A nanobody against a Chryseobacterium DUF4878 domain-containing protein

A surface that mixes oily and charged groups poses two problems at once: a binder must cover the hydrocarbon closely, yet leave each nearby charge with water or a partner. The site on this DUF4878 domain-containing protein from Chryseobacterium was such a surface, with aromatic and aliphatic side chains from a helix, a strand and loops lying among lysines and carboxylates. All structures and binding effects described here came from computation rather than measurement.

Target sequence: MENQIDLNYENNIAIHIHFFLAFINNFKSQETPLITVVKLISAEEQVDFDVARNYININKVYKDIPENKRKSTWEEFVTFKKNLGKDKKFTNSFKYYDYNIRESINENSSKVEFMSTIPSSKIQSIIYHLELEKKHWIVTSIEYIKRL

Starting nanobody: QVQLVETGGGLVQAGGSLRLSCAASGRTFSNYAMAWFRQAPGTEREFVALIAMKDGTIYADSVKGRFVISRDNDKNMAYLQMNSLKSEDTAIYYCGATDALFWGTGKRAESIDYWGQGTQVTVSS

Folding the sequences together gives this model.
């Protein structure tokens, strides 16, 4: 009797854990556009191009660049942006707390807007445009809007 | 502040070549995307070519395959090599600079922060 009760209790716990994990996995498959942008920015800050490529379509972002130069152009800008963060005199370095953030979703398209709160910044806003590709939000365009 | 001076304009026969230079004064030249625009009488300033910080280049369709933009960051110079020139290439050519963060909008004249005075290119038939 007690061995059967113990086995039933353990089976009930395993079922709850399995359901919880399935729920979490299903929730993770619906990550928001903002989560994609944060993961892209984090990977670029670490200069991890293999990880960063999961969140950006460089062929779309750099569509005006010849195809054979898109990868090197992307890597050049990642390095440039990282070096800006090291220059204390340059007020255009990206810091999440310097921005008001707005996310909007329209079916298979979305955008994440970072609107600067720093009056002296040359950046008025940064706009990430995303498309839903195979159930994942992917950055397909980035706009830097100049102040003034 | 950046000051830009174009040189190398002049009169050239159709089918000929010309090389424009843009000298930039000031520090941190490598922080700018460099562009060439042109303006014929009675028209708005038209995008010709842009080069990012190193070698990412964009061309207007009308000049692809004929013009080559380049830069030398050690000399603070940008260049426009113009080949197979046509009469419709006749214009004042302007060098422009924009902060490299904004290079993607550098095809638009209103995104250019600094302009040179321009150099005349005249292509005779």
């Amino acid at each position: 009797m007690e061995n059967q009760i113990d086995l039933n209790y353990e089976n009930n716990i395993a079922i709850h854990i399995h359901f919880f994990l399935a729920f979490i996995n299903n929730f993770k498959s619906q990550e928001t556009p903002l989560i994609t942008v944060v993961k892209l920015i984090s990977a670029e800050e670490q200069v991890d191009f293999d990880v960063a490529r999961n969140y950006i379509n460089i062929n779309k972002v750099y569509k005006d660049i010849p195809e054979n130069k898109r990868k090197s152009t992307w890597e050049e800008f990642v390095t440039f942006k990282k070096n800006l963060g090291k220059d204390k005199k340059f007020t255009n370095s990206f810091k999440y707390y310097d921005y008001n953030i707005r996310e909007s979703i329209n079916e298979n398209s979305s955008k994440v807007e970072f609107m600067s709160t720093i009056p002296s910044s040359k950046i008025q806003s940064i706009i990430y445009h995303l498309e839903l590709e195979k159930k994942h939000w992917i950055v397909t365009s980035i706009e830097y809007i100049k102040r003034l | 502040q950046v000051q830009l001076v174009e040189t190398g304009g002049g009169l050239v026969q159709a089918g000929g070549s010309l090389r424009l230079s843009c000298a930039a004064s000031g520090r941190t030249f490598s922080n700018y995307a460099m562009a060439w625009f042109r303006q014929a009488p009675g028209t708005e300033r038209e995008f010709v070519a842009l080069i990012a910080m190193k070698d990412g280049t964009i061309y207007a369709d009308s000049v692809k395959g004929r013009f080559v933009i380049s830069r030398d960051n050690d000399k603070n110079m940008a260049y426009l090599q113009m080949n197979s020139l046509k009469s419709e290439d006749t214009a004042i050519y302007y060098c422009g600079a924009t902060d490299a963060l904004f290079w993607g909008t550098g095809k638009r004249a209103e995104s250019i922060d600094y302009w040179g005075q321009g150099t005349q290119v005249t292509v005779s038939s």

Numbering runs sequentially along each chain, not by an antibody scheme. In the starting model, the binder's CDR1 and CDR2 met the target helix around E76, F77 and F80, while CDR3 reached from target D64 to the Y144–K146 strand. A script chose mutations in the binder, and each variant was compared with the incumbent, the best design up to that point.

With L101→M, W103→N and S111→K swapped into CDR3, the nanobody was predicted to be a far weaker binder. No reliable pose emerged. L101 had rested on target K81, I123 and Y144, and W103 on Y62, I65, T73 and F77. Shrinking the indole to a polar amide may have uncovered that surface, while the new lysine risked repelling target K146.

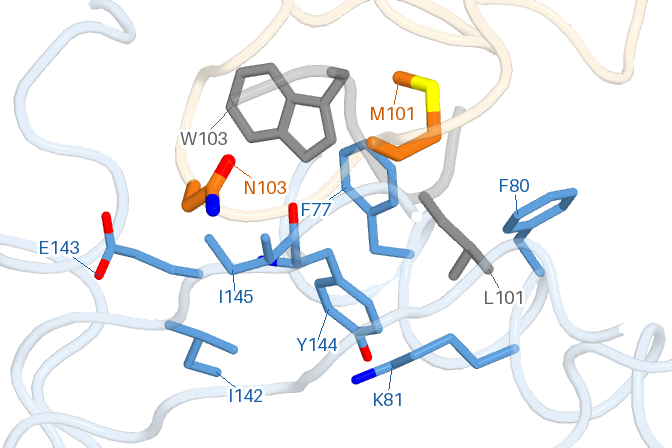
L101→M and W103→N overlaid on the incumbent's pose near target F77, F80 and Y144, with old side chains gray, new ones orange and target residues blue. Throughout, dashed lines are the polar contacts of just the one model drawn; only those that persist from model to model count as bonds in the text.

In simulations of the complex, the variant with G56→S in CDR2 and D99→T in CDR3 was predicted to bind far less favorably. Its placement was uncertain. G56 had only grazed target I65, T73 and E76, and D99 target F80 and K122, so these light contacts did not explain the result.

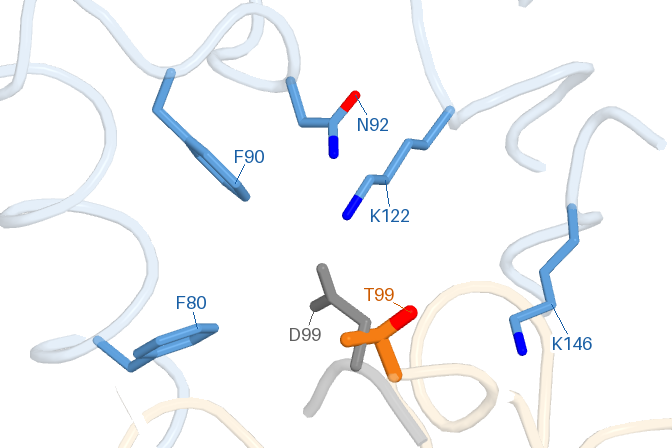
D99→T overlaid on the incumbent's pose near target F80 and K122.

Due to F102→Y and D113→Y in CDR3, the modelled interaction was severely undermined. Again no pose could be trusted. F102 had nestled against target K122, I123 and the Y144–K146 strand, where an added hydroxyl might fit poorly, and tyrosine could not replace the salt bridge from D113 to target K146.

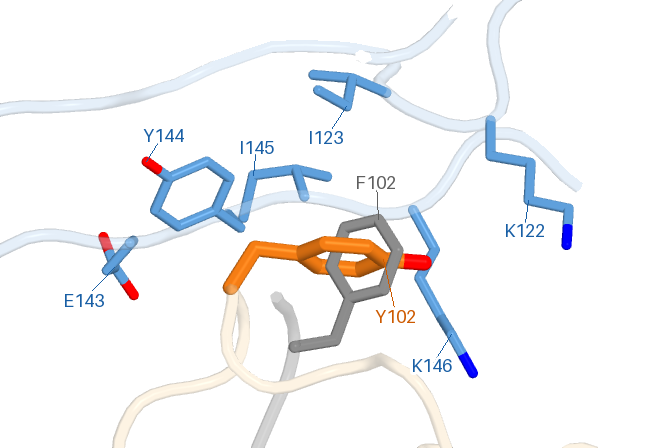
F102→Y overlaid on the incumbent's pose near target I123, Y144 and K146.

Swapping in F102→Y with S111→F gave a weaker predicted binder. The pose shifted, and Y102 retained packing only with target I123 and Y144. F111 lay against both of these and K146, but the backbone hydrogen bond from position 111 to K146 was gone. The new ring apparently did not repay the displacement.

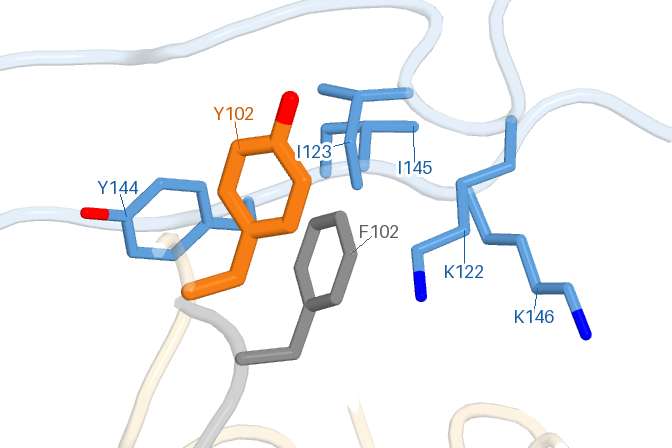
F102→Y beside target K122, I123 and Y144–K146.

The variant carrying D55→N and L101→V was computed to bind far less favorably. It had no dependable pose. Neutralizing binder D55 should have eased repulsion from target E76, so suspicion fell on the shorter valine, which might not span target K81, I123 and Y144 as leucine had. Neither mutation was tested alone.

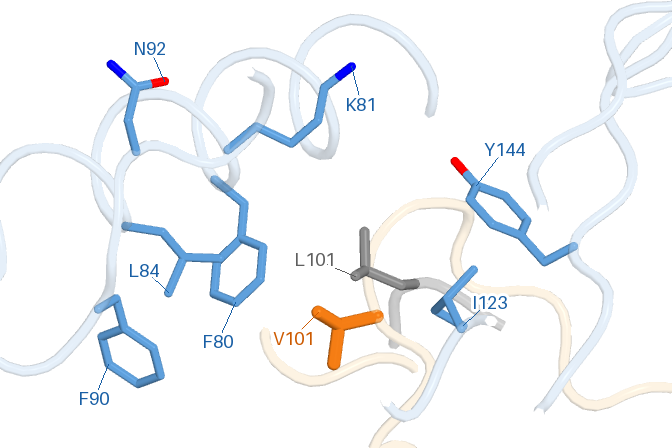
L101→V near target K81, I123 and Y144.

Owing to M53→W and T57→S in CDR2 and T105→Q in CDR3, the computed interaction was reinforced. W53 kept methionine's contacts with target E76, F77 and F80 and added T73, while S57 stayed peripheral. The longer Q105 reached target I145 and hydrogen-bonded to the backbone of K146, and binder D55 gained hydrogen bonds to target S72 and T73. Any of these could have contributed, and all three mutations passed into the new incumbent.

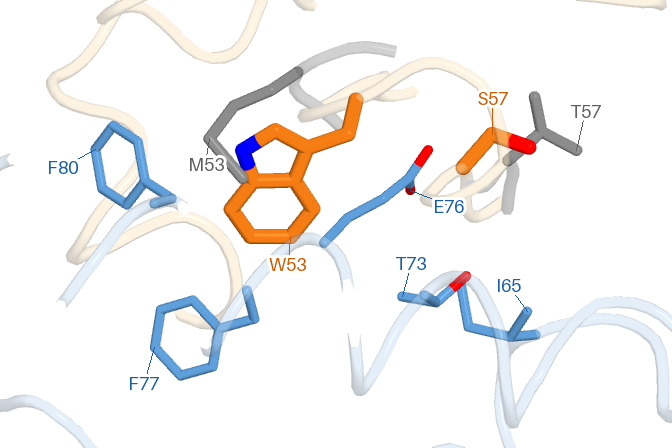
M53→W and T57→S near target I65, T73, E76, F77 and F80.

With T98→V and W103→F swapped into CDR3, the nanobody ended up a stronger predicted binder. The contacts did not show why. V98 gave up threonine's hydrogen bond to target K146, and F103 merely brushed target Y62, whereas tryptophan had by then been pressing on Y62 and I65. Both mutations were carried forward.

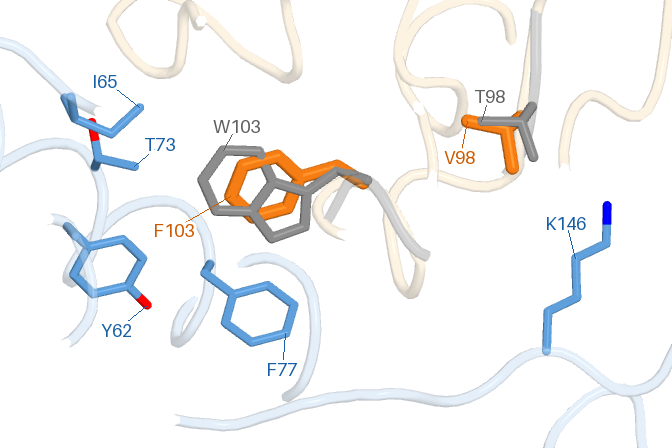
W103→F and T98→V near target Y62, I65, F77 and K146.

In the simulated complex, the CDR2 variant with S57→R and I58→Y was predicted to bind less favorably. Y58 met the same target loop residues, D64 and I65, as isoleucine had. R57 only skimmed I65 and formed no salt bridge with D64, so the added bulk and charge seemed to find no use.

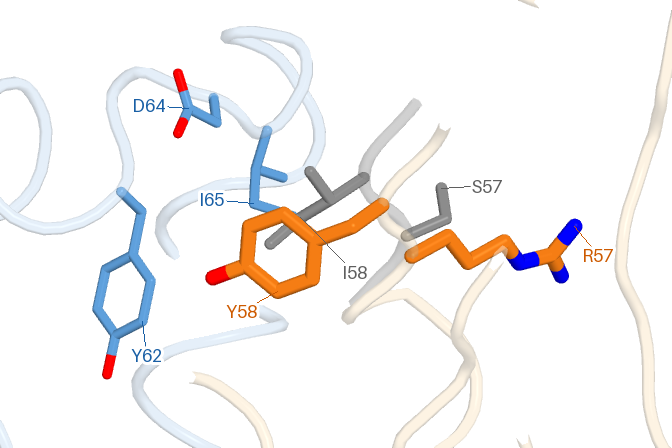
I58→Y and S57→R beside target Y62, D64 and I65.

Under W53→M, S57→T and Q105→T, the predicted interaction was essentially undisturbed. These mutations restored the starting residues. M53 still covered target E76, F77 and F80, but the hydrogen bonds from binder 105 to target K146 and from binder D55 to target S72 disappeared. The earlier gain thus seemed to depend on context, counting for little once V98 and F103 were present. The incumbent kept W53, S57 and Q105.

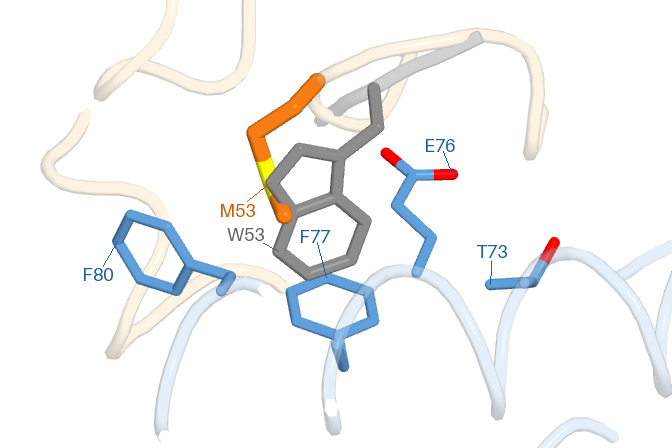
W53→M against target T73, E76, F77 and F80.

Swapping in V98→T and D113→G produced a far weaker binder by prediction. No credible pose was found. Since T98 had been tolerated in earlier incumbents, the likelier cause was removal of the D113 carboxylate, the salt-bridge partner of target K146.

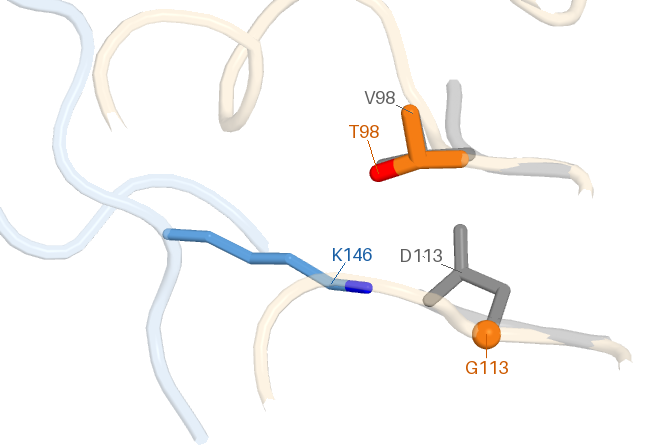
D113→G and V98→T overlaid on the incumbent's pose near target K146.

Simulated with the target, the A100→G and F102→Y variant was expected to bind far less favorably. Without its methyl group, binder position 100 lost most of its hold on target F80. Y102 hydrogen-bonded to the backbone of target K122 but no longer packed against I123 or I145. Every variant containing this tyrosine had fared worse, suggesting a preference for a wholly nonpolar ring, although it never came alone.

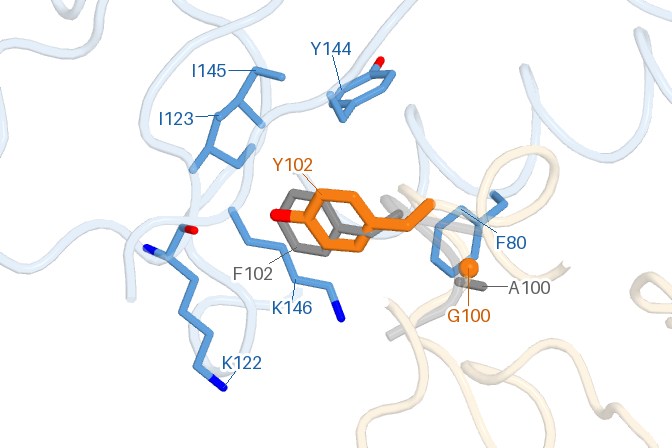
F102→Y and A100→G near target F80, K122, I123 and Y144–K146.

Due to G56→K in CDR2 and E110→R in CDR3, the interaction was greatly undermined in the model. K56 lay on target T73 and formed a salt bridge with E76, but binder K54 and D55 lost hydrogen bonds to target E76 and S72. Position 110 stayed at the fringe, by target L148. The new ion pair may have come at the cost of the loop's fit.

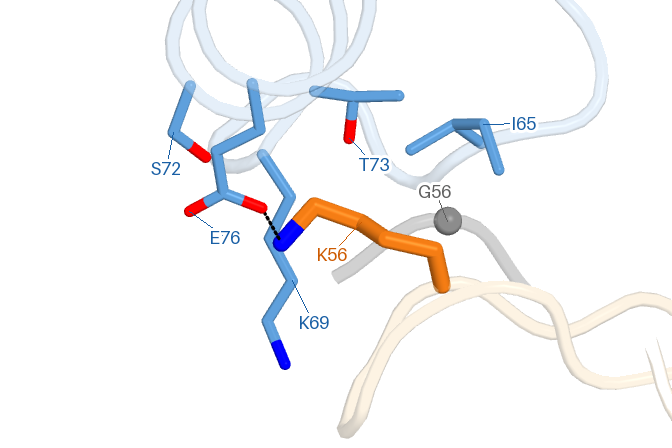
G56→K near target S72, T73 and E76.

With G56→L, L101→M and K107→L swapped in, the binder was expected to be much weaker. L56 settled on target T73, and binder K54 again lost its backbone hydrogen bond to target E76. M101 traded target I123 for F80 and K81, while L107 abandoned the salt bridge to target D64. The setbacks with serine, lysine and leucine at 56 suggested that CDR2 needed glycine's small size or flexibility.

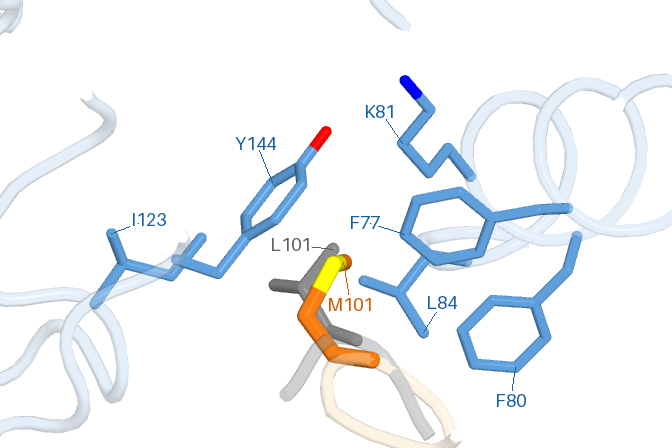
L101→M among target F77, F80, K81, I123 and Y144.

In simulation, the variant with N31→T in CDR1 and F103→H in CDR3 was predicted to bind far less favorably. T31 drew back from target F80, and binder K54 lost its backbone hydrogen bond to target E76. H103 did pack against target F77, but a polar imidazole may have suited those hydrophobic surroundings poorly.

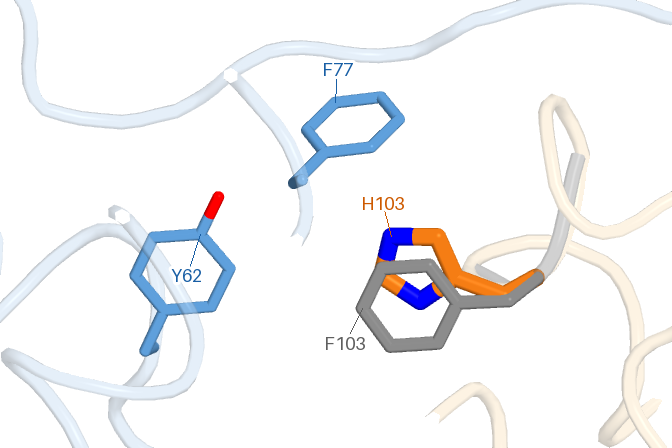
F103→H beside target Y62 and F77.

Through S57→T and K107→R, the predicted interaction was reinforced. T57 remained in light contact with the target's D64–P66 loop and now also grazed K69. R107 preserved the salt bridge to target D64, perhaps with better geometry, since a guanidinium group can engage both carboxylate oxygens. The gain could not be assigned to either mutation, and both joined the incumbent.

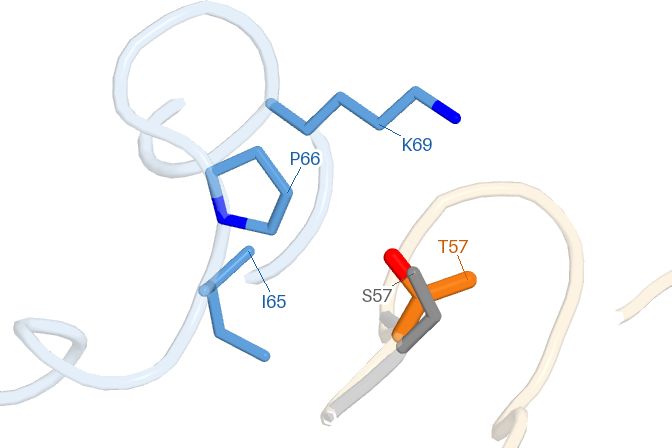
S57→T near target I65, P66 and K69.

Swapping in D99→I and L101→A left a far weaker predicted binder. In this incumbent, D99 formed a salt bridge with target K122, which isoleucine exchanged for packing on K122 and F90. A101 kept only target Y144, releasing F77, K81 and I123. Lost charge pairing and an underfilled hydrophobic patch were both plausible causes.

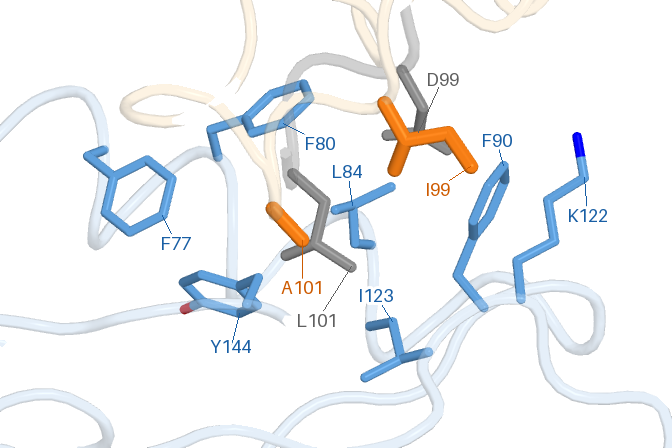
L101→A and D99→I near target F77, F90, K122, I123 and Y144.

When the complex was simulated, the F102→N and R107→L variant was computed to bind far less favorably. Its pose was unresolved. The mutations put a small polar group where a ring had covered target I123 and the strand, and a hydrocarbon where a cation had met target D64, presumably mismatching both sites.

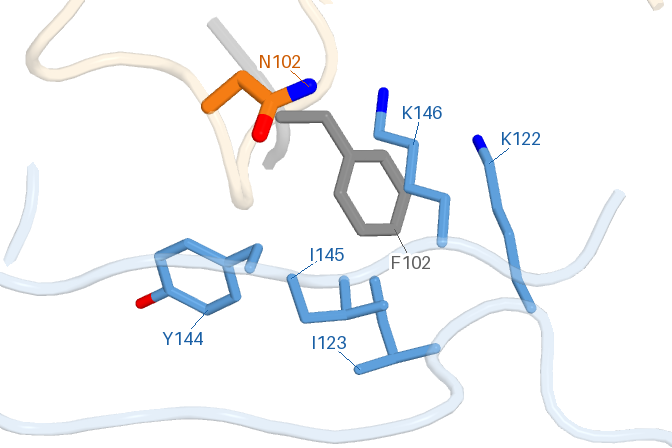
F102→N overlaid on the incumbent's pose near target K122, I123 and Y144–K146.

Due to N31→Y, I58→H and V98→Q, the computed interaction was undermined. Y31 lay on target L84 instead of F80, H58 retained target D64 and I65, and Q98 made only slight contact with target K146. Binder F103 also came away from target Y62 and F77, so poorer coverage of the aromatic residues may have been responsible.

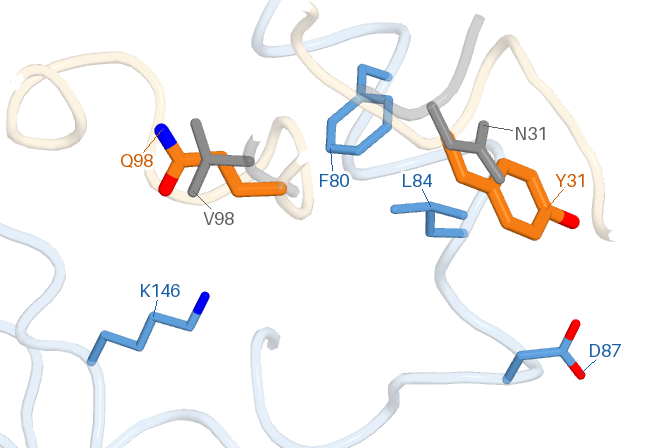
N31→Y and V98→Q near target F80, L84 and K146.

The best design overall was therefore the incumbent carrying M53→W, T98→V, W103→F, T105→Q and K107→R, with position 57 back at threonine. It was predicted to bind far better than the starting nanobody, through a confidently modelled interface.

Final nanobody: QVQLVETGGGLVQAGGSLRLSCAASGRTFSNYAMAWFRQAPGTEREFVALIAWKDGTIYADSVKGRFVISRDNDKNMAYLQMNSLKSEDTAIYYCGAVDALFFGQGRRAESIDYWGQGTQVTVSS

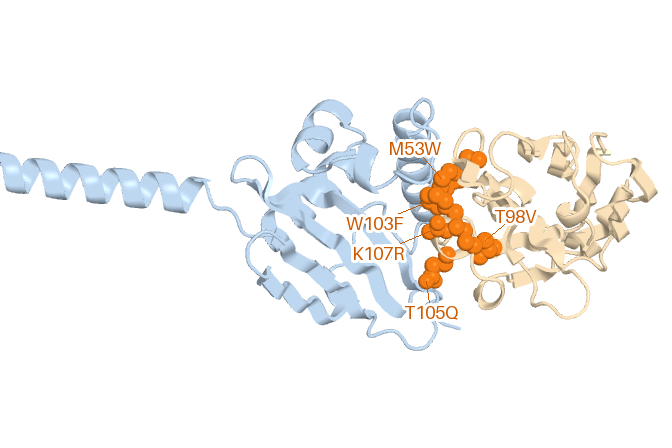
The whole final complex, with the target pale blue, the binder pale orange and side chains that differ from the start as orange spheres.

For this target, the predictions favored a hydrophobic CDR3 center: alanine at 100 against target F80, leucine at 101 reaching F77, K81, I123 and Y144, phenylalanine at 102 along I123 and the strand, and phenylalanine at 103 by Y62 and F77. Around it they favored complementary charges, with binder D99 facing target K122, D113 facing K146, and a cation at 107, arginine in the best design, facing D64. Along the helix they favored binder N31 on target F80, a large hydrophobic residue at 53, and glycine at 56 beside the hydrogen bonds made by K54 and D55. Isoleucine at 58 suited target D64 and I65.

The predictions disfavored shortening or reshaping L101, adding polarity at 102 or 103, placing a side chain at 56, and removing the salt-bridging charges, even where new contacts appeared in exchange. Because every variant combined mutations, these preferences were inferred from recurring patterns rather than established one residue at a time.